# Mutating a nanobody against citrate lyase acyl carrier protein

The target is a bacterial citrate lyase acyl carrier protein.

Target sequence: MELKVAAVAGTTDKNDIFISIEPSSQGIEISLKSKVMEQFGDNIRETIENTLKDMGISSAKIEAEDNGAVEVVIMSRVQTAVMRSAQSTKYIWK

Starting nanobody, numbered sequentially along the chain: QVQLVESGGGLVQAEGSLRLSCLVSGDGVELIIAGWYRQAPGKQREFVARIYGSGSTDYADSVRGRFTISKDNSKKTLYLQMGSLQPEDTAVYYCRLASYGLYWGQGTQVTVSS

Computed backbone of the complex, before any changes:
């Protein structure tokens, strides 16, 4: 899957994560602030990275602000941002 | 539509100060993650400073302690206070906004003379 445009997903509301993504040629770069940064910052960063890799994204610039999202919400917001950035409507095409 | 308009650039002597402003206009726009980037001649655009919805900030190492990012949500305005300016800070400065989309300003030139 190829990123084409910058996109966003999620919100800064309680229990959510705001994700911005844009195309990059410099690998995966993640800037993260989290309400639970000390306890879970590494886990959140890892979840974002793994979701990108599982979708076939090897380069992207990510800005994320987390307000206590659980892992499945983080995965969902990253997936949505990726699909919007790749201009996909529903599915990762094989 | 969302528009970002930078102002406050110009020519300044080394060790001087400038304050950049970025006015965000458009219906329903909210300053969620906002920042400043810069591009010097012959170089790639680089990160300068970022402010999150919470008010937390990030700075590039080259500007930490000299630059201060801030925002005024009621005025929909992002600021960059630049102090102790050096010739190496000469660049076009761009504001960037992540809101219900990602938006870039057109840039404002900052020139620091020795």
């Amino acid at each position: 899957m190829e990123l084409k445009v910058a996109a966003v997903a999620g919100t800064t509301d309680k229990n959510d994560i705001f994700i911005s993504i844009e195309p990059s040629s410099q690998g995966i770069e993640i800037s993260l602030k989290s309400k639970v940064m000390e306890q879970f910052g590494d886990n959140i960063r890892e979840t974002i990275e793994n979701t990108l890799k599982d979708m076939g994204i090897s380069s992207a610039k990510i800005e994320a602000e987390d307000n206590g999202a659980v892992e499945v919400v983080i995965m969902s917001r990253v997936q949505t941002a990726v699909m919007r950035s790749a201009q996909s409507t529903k599915y990762i095409w094989k | 539509q969302v528009q970002l308009v930078e102002s406050g650039g110009g020519l300044v002597q080394a060790e001087g100060s400038l304050r950049l402003s970025c006015l965000v206009s458009g219906d329903g726009v909210e300053l969620i993650i906002a920042g400043w980037y810069r591009q010097a001649p012959g170089k790639q655009r680089e990160f300068v400073a970022r402010i999150y919805g919470s008010g937390s900030t990030d700075y590039a190492d080259s500007v930490r302690g000299r630059f201060t990012i801030s925002k005024d949500n009621s005025k929909k305005t992002l600021y960059l206070q630049m102090g102790s300016l050096q010739p190496e800070d000469t660049a076009v400065y761009y504001c960037r906004l992540a809101s219900y989309g990602l938006y870039w300003g057109q840039g404002t030139q900052v020139t620091v003379s020795s």

All structures and binding effects described here are computed, and none has been measured.

Step 1. What does Y52R in CDR2 do to the starting design? Prediction: It impairs binding. The binder's Tyr52 lies against target Lys33 and Glu65, whereas the mutant cannot be placed reliably. Arginine could pair with the glutamate, but it removes an aromatic surface and brings positive charge near the lysine, which may explain the loss. The starting design remains the incumbent, the best design so far.

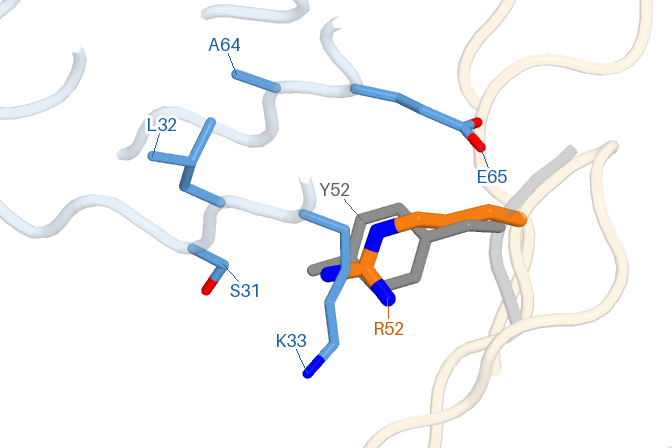
Y52R near target Lys33 and Glu65, with the old side chain gray, the new one orange and target residues blue. Dashes in these pictures mark polar contacts in a single prediction; the text counts only contacts that most of the models share.

Step 2. What happens when R50K, S54K and D58K put three lysines into CDR2? Prediction: The variant is expected to be a much weaker binder. In the incumbent, Arg50 forms a salt bridge with target Glu63 and a hydrogen bond with Ser31. Binder Ser54 hydrogen-bonds to target Glu65, and binder Asp58 pairs with target Lys33. No dependable pose emerges for the variant. Reversing the charge opposite Lys33 could be costly, but the three effects cannot be separated.

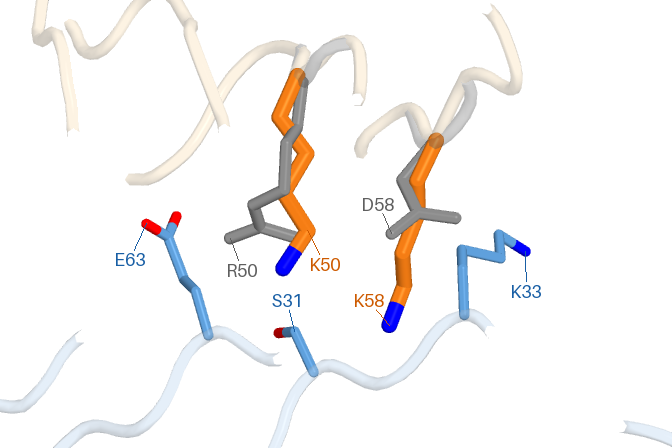
R50K and D58K beside target Ser31, Lys33 and Glu63.

Step 3. How does A98Y in CDR3 fare? Prediction: Binding is greatly diminished. The methyl group of binder Ala98 rests on target Phe18, and with tyrosine there the binding geometry becomes uncertain. Although aromatic rings can stack, this spot probably has too little room for a second ring. Alanine stays.

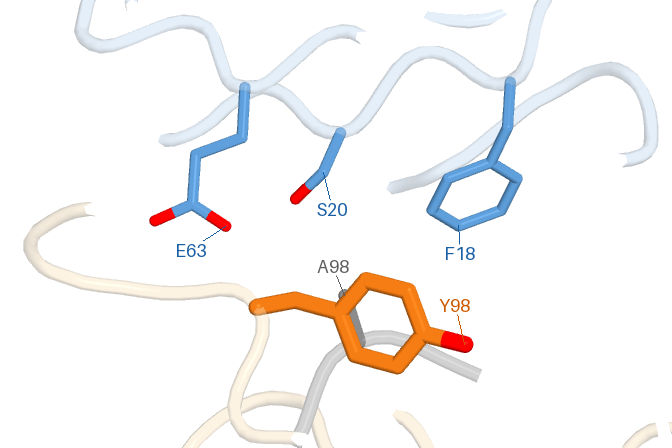
A98Y with target Phe18, Ser20 and Glu63.

Step 4. What is the effect of Y52W in CDR2? Prediction: The nanobody binds far more tightly in the model. Trp52 keeps tyrosine's contacts with target Lys33 and Glu65 and extends to Ser31, Leu32 and Ala64. Its broad indole ring spans two target strands, which seems to outweigh two losses: binder Ile33 no longer touches target Ala64, and binder Arg50 gives up its hydrogen bond to target Ser31. This variant becomes the incumbent.

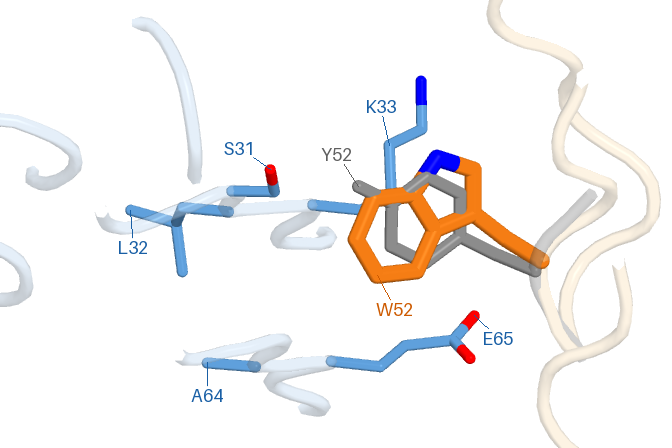
Y52W among target Ser31, Leu32, Lys33, Ala64 and Glu65.

Step 5. What follows from L102W in CDR3? Prediction: A weaker binder is expected. The incumbent's Leu102 touches target Ala6 and Ser20. Tryptophan covers target Ala6, Ala7, Val8 and Glu22 and hydrogen-bonds to Ser20, but binder Arg96 loses its salt bridge to Glu22. The added surface may not repay the disruption of that charge pair, and the mutation is dropped.

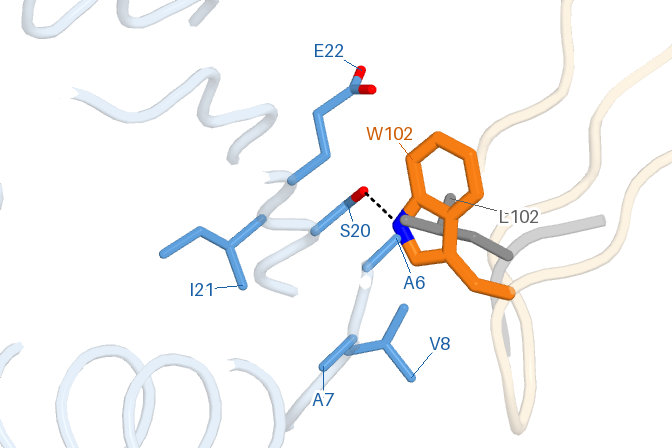
L102W beside target Ala6, Ala7, Val8, Ser20 and Glu22.

Step 6. How do W52F and S54N in CDR2 combine with R96N in CDR3? Prediction: Together they severely impair binding. The incumbent has Trp52 spread over two target strands, a backbone hydrogen bond from Ser54 to target Glu65, and salt bridges from Arg96 to target Glu22 and Glu63. The variant's contacts cannot be assigned with confidence. A smaller ring and a missing positive charge are both plausible causes, though neither is tested alone here.

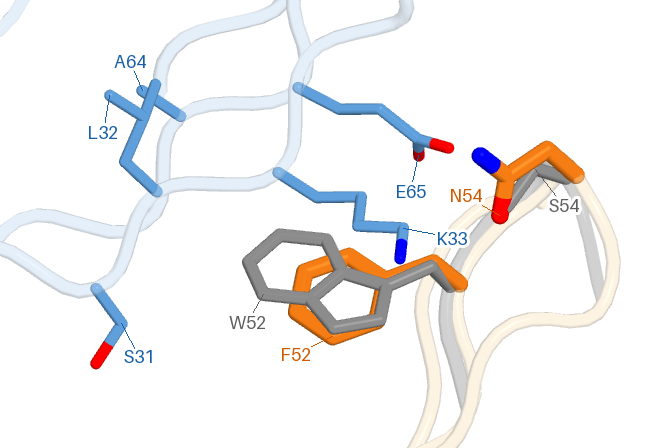
W52F and S54N near target Ser31, Lys33 and Glu65.

Step 7. What does A98M do in CDR3? Prediction: The mutant is expected to bind much more weakly. Methionine is flexible and hydrophobic, normally a good partner for a ring like target Phe18, yet replacing the alanine that touches it leaves no trustworthy pose. Taken with A98Y, this suggests a limit on size. The incumbent keeps Ala98.

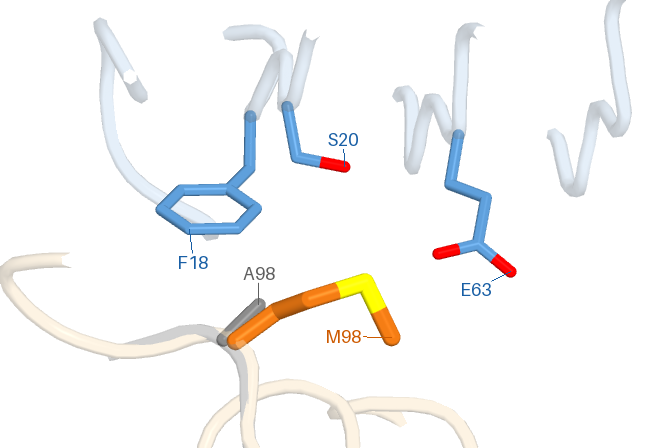
A98M with target Phe18, Ser20 and Glu63.

Step 8. What comes of I33Y in CDR1 with W52H and S56W in CDR2? Prediction: The set sharply diminishes binding. Binder Ile33 sits against target Phe18 and Glu63, while binder Ser56 hydrogen-bonds to target Lys33, which also meets the binder's Trp52. The variant has no settled placement. Enlarging two side chains while shrinking the tryptophan may spoil the fit, but no single mutation can be blamed.

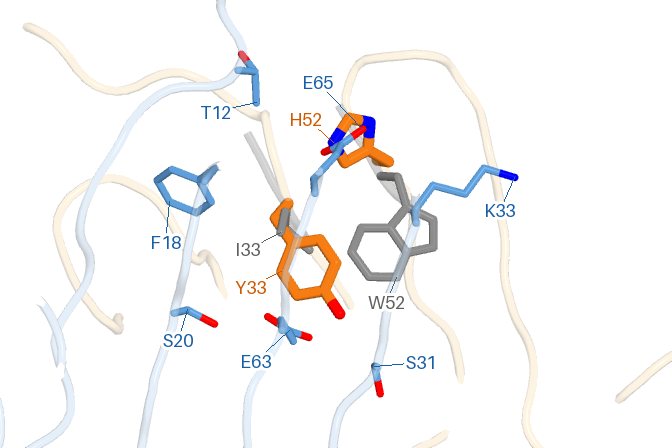
W52H and I33Y among target Phe18, Lys33, Glu63 and Glu65.

Step 9. How does the incumbent respond to L102V in CDR3? Prediction: The mutation improves binding. Valine retains leucine's contact with target Ala6 but withdraws from Ser20, which now forms a hydrogen bond with binder Arg96. A compact side chain may leave the arginine room for its polar partners, a reading that also fits the salt bridge lost with L102W. The new incumbent carries Y52W and L102V.

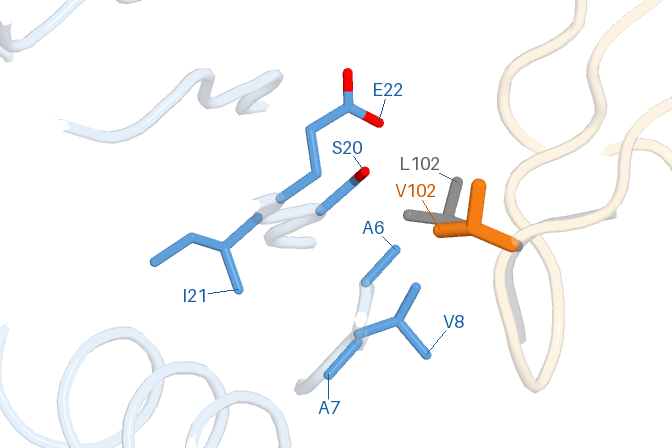
L102V beside target Ala6, Ser20 and Glu22.

Step 10. What does S99W change in CDR3? Prediction: This variant is expected to be a weaker binder. Binder Ser99 only grazes target Val8 and Phe18, and tryptophan, for all its size, does no more. The contacts do not explain the decline, and the incumbent stands.

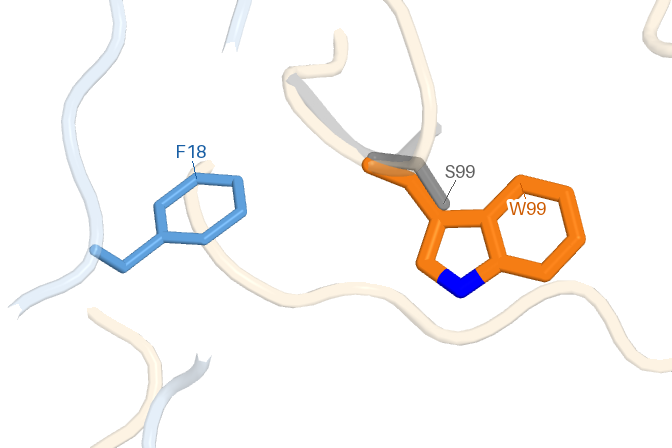
S99W near target Phe18.

Step 11. What about S99I at the same position? Prediction: Binding is diminished. Like serine, isoleucine stays at the fringe of target Val8 and Phe18, so its hydrophobic surface finds little to cover. The cause is not evident at the interface, and serine is retained.

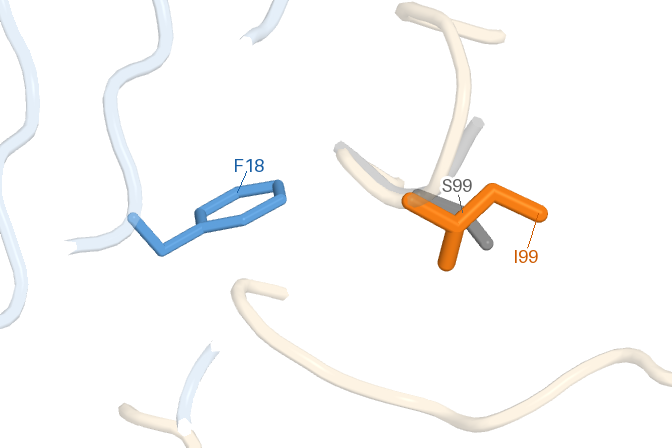
S99I near target Phe18.

Step 12. What is the result of I33V in CDR1? Prediction: The modelled nanobody binds far more weakly. Valine is just one carbon shorter than the isoleucine that meets target Phe18 and Glu63, yet the mutant cannot be positioned with confidence. The full reach of Ile33 seems necessary to fill this space, and the mutation is discarded.

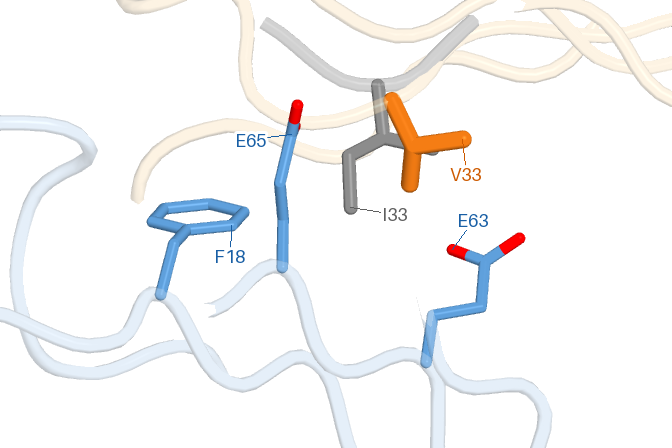
I33V with target Phe18, Glu63 and Glu65.

Step 13. How does S54H in CDR2 affect the complex? Prediction: Binding is essentially unchanged. Histidine preserves serine's backbone hydrogen bond to target Glu65, although binder Ser56 loses its hydrogen bond to target Lys33. An interaction through the backbone can survive a change of side chain, which may explain the tolerance. The incumbent keeps Ser54.

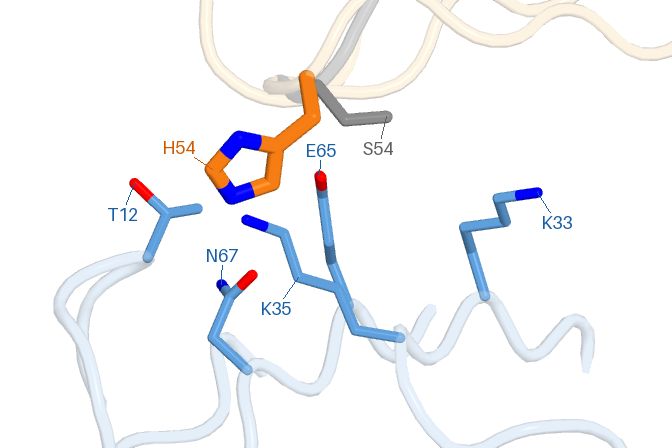
S54H near target Thr12, Lys33, Lys35, Glu65 and Asn67.

Step 14. What happens with I33N in CDR1 plus R50N and S56D in CDR2? Prediction: A much weaker binder is expected. The mutations replace the hydrophobic partner of target Phe18, remove a positive charge paired with target Glu63, and put an acid where serine bonded to target Lys33. Aspartate might attract that lysine, but there is no reliable structure to show it. Lost packing and lost charge pairing could both contribute, and none of the three is kept.

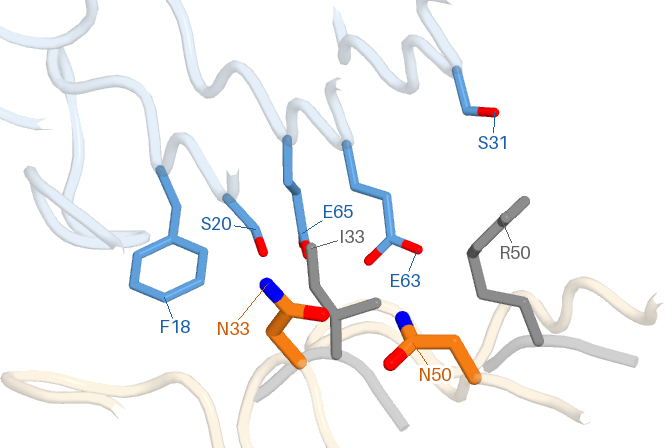
I33N and R50N among target Phe18, Ser31 and Glu63.

Step 15. What does R96L do in CDR3? Prediction: It strongly impairs binding. Binder Arg96 forms salt bridges with target Glu22 and Glu63 and a hydrogen bond with Ser20, none of which a leucine side chain can supply. The nanobody adopts a different pose, with its Leu96 against target Val72. This suggests that the arginine helps anchor the original orientation, and it stays.

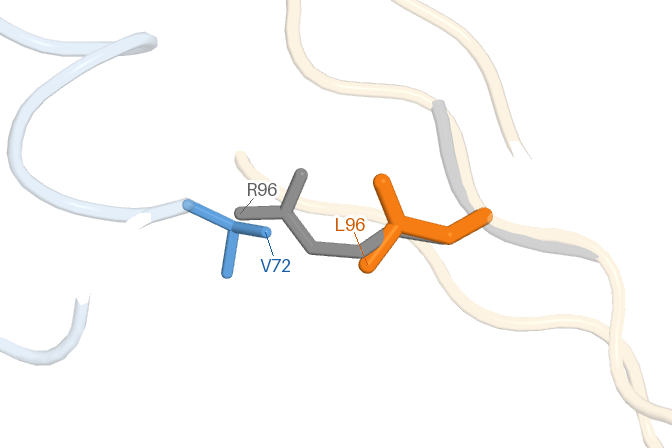
R96L with target Val72, the old binder laid onto the new pose.

Step 16. How does G53H in CDR2 fare alongside S99W and Y100R in CDR3? Prediction: The combination boosts binding. Binder His53 keeps glycine's backbone hydrogen bond to target Glu65 and adds packing against Thr12 in a target loop, while binder Trp52 gains contact with target Glu63. Before and after, binder position 99 merely brushes target Val8 and Phe18, and position 100 skims Val8. The new CDR2 contacts are a plausible explanation, especially as S99W alone is predicted to impair binding, but neither G53H nor Y100R is isolated. All three mutations enter the incumbent.

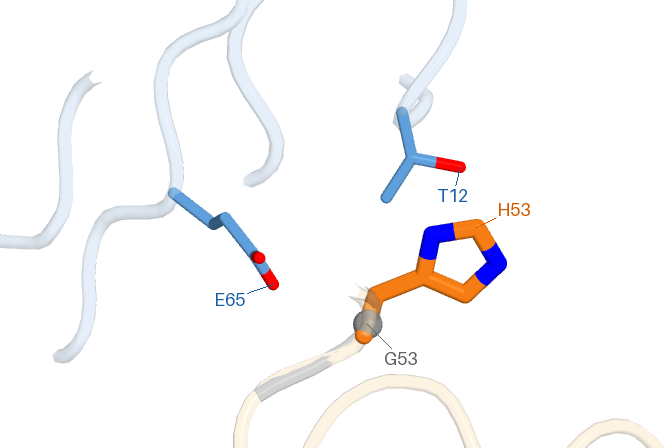
G53H beside target Thr12 and Glu65.

The best design overall carries Y52W, G53H, S99W, Y100R and L102V. Its interface is modelled with confidence, and it is predicted to bind far more tightly than the starting nanobody.

Final sequence: QVQLVESGGGLVQAEGSLRLSCLVSGDGVELIIAGWYRQAPGKQREFVARIWHSGSTDYADSVRGRFTISKDNSKKTLYLQMGSLQPEDTAVYYCRLAWRGVYWGQGTQVTVSS

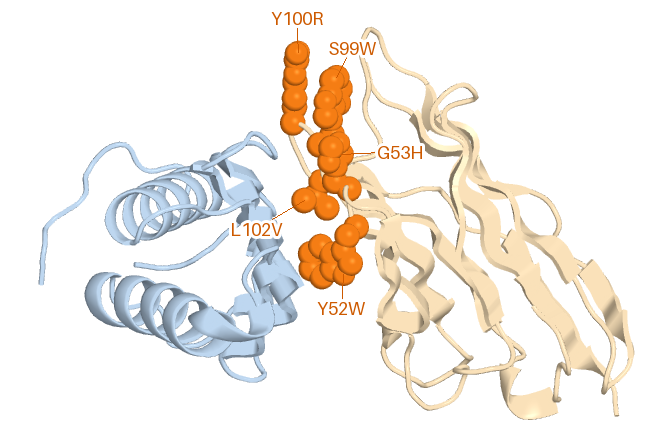
The final complex, with the target pale blue, the binder pale orange and side chains that differ from the start as orange spheres.

On this target, the predictions favor a broad aromatic side chain at binder position 52, where tryptophan covers the strands bearing target Lys33 and Glu65. Around target Phe18, they favor closely fitted aliphatic residues: isoleucine at binder position 33 and a small alanine at 98, accompanied by the unvaried Ile32. Target Glu22 and Glu63 call for positive charge, supplied by binder Arg96, with a compact valine at 102 apparently leaving it room. Binder Arg50 also pairs with Glu63, though its contribution is never tested alone. In CDR2, positions 53 and 54 provide backbone hydrogen bonds to target Glu65 and can each accommodate histidine, while binder Ser56 offers a polar partner to target Lys33.

The predictions argue against bulk at binder positions 98 and 102, shortening Ile33, putting arginine at 52 and removing the charge at 96. They also disfavor adding a large hydrophobic residue on its own at 99, where it hardly reaches the target.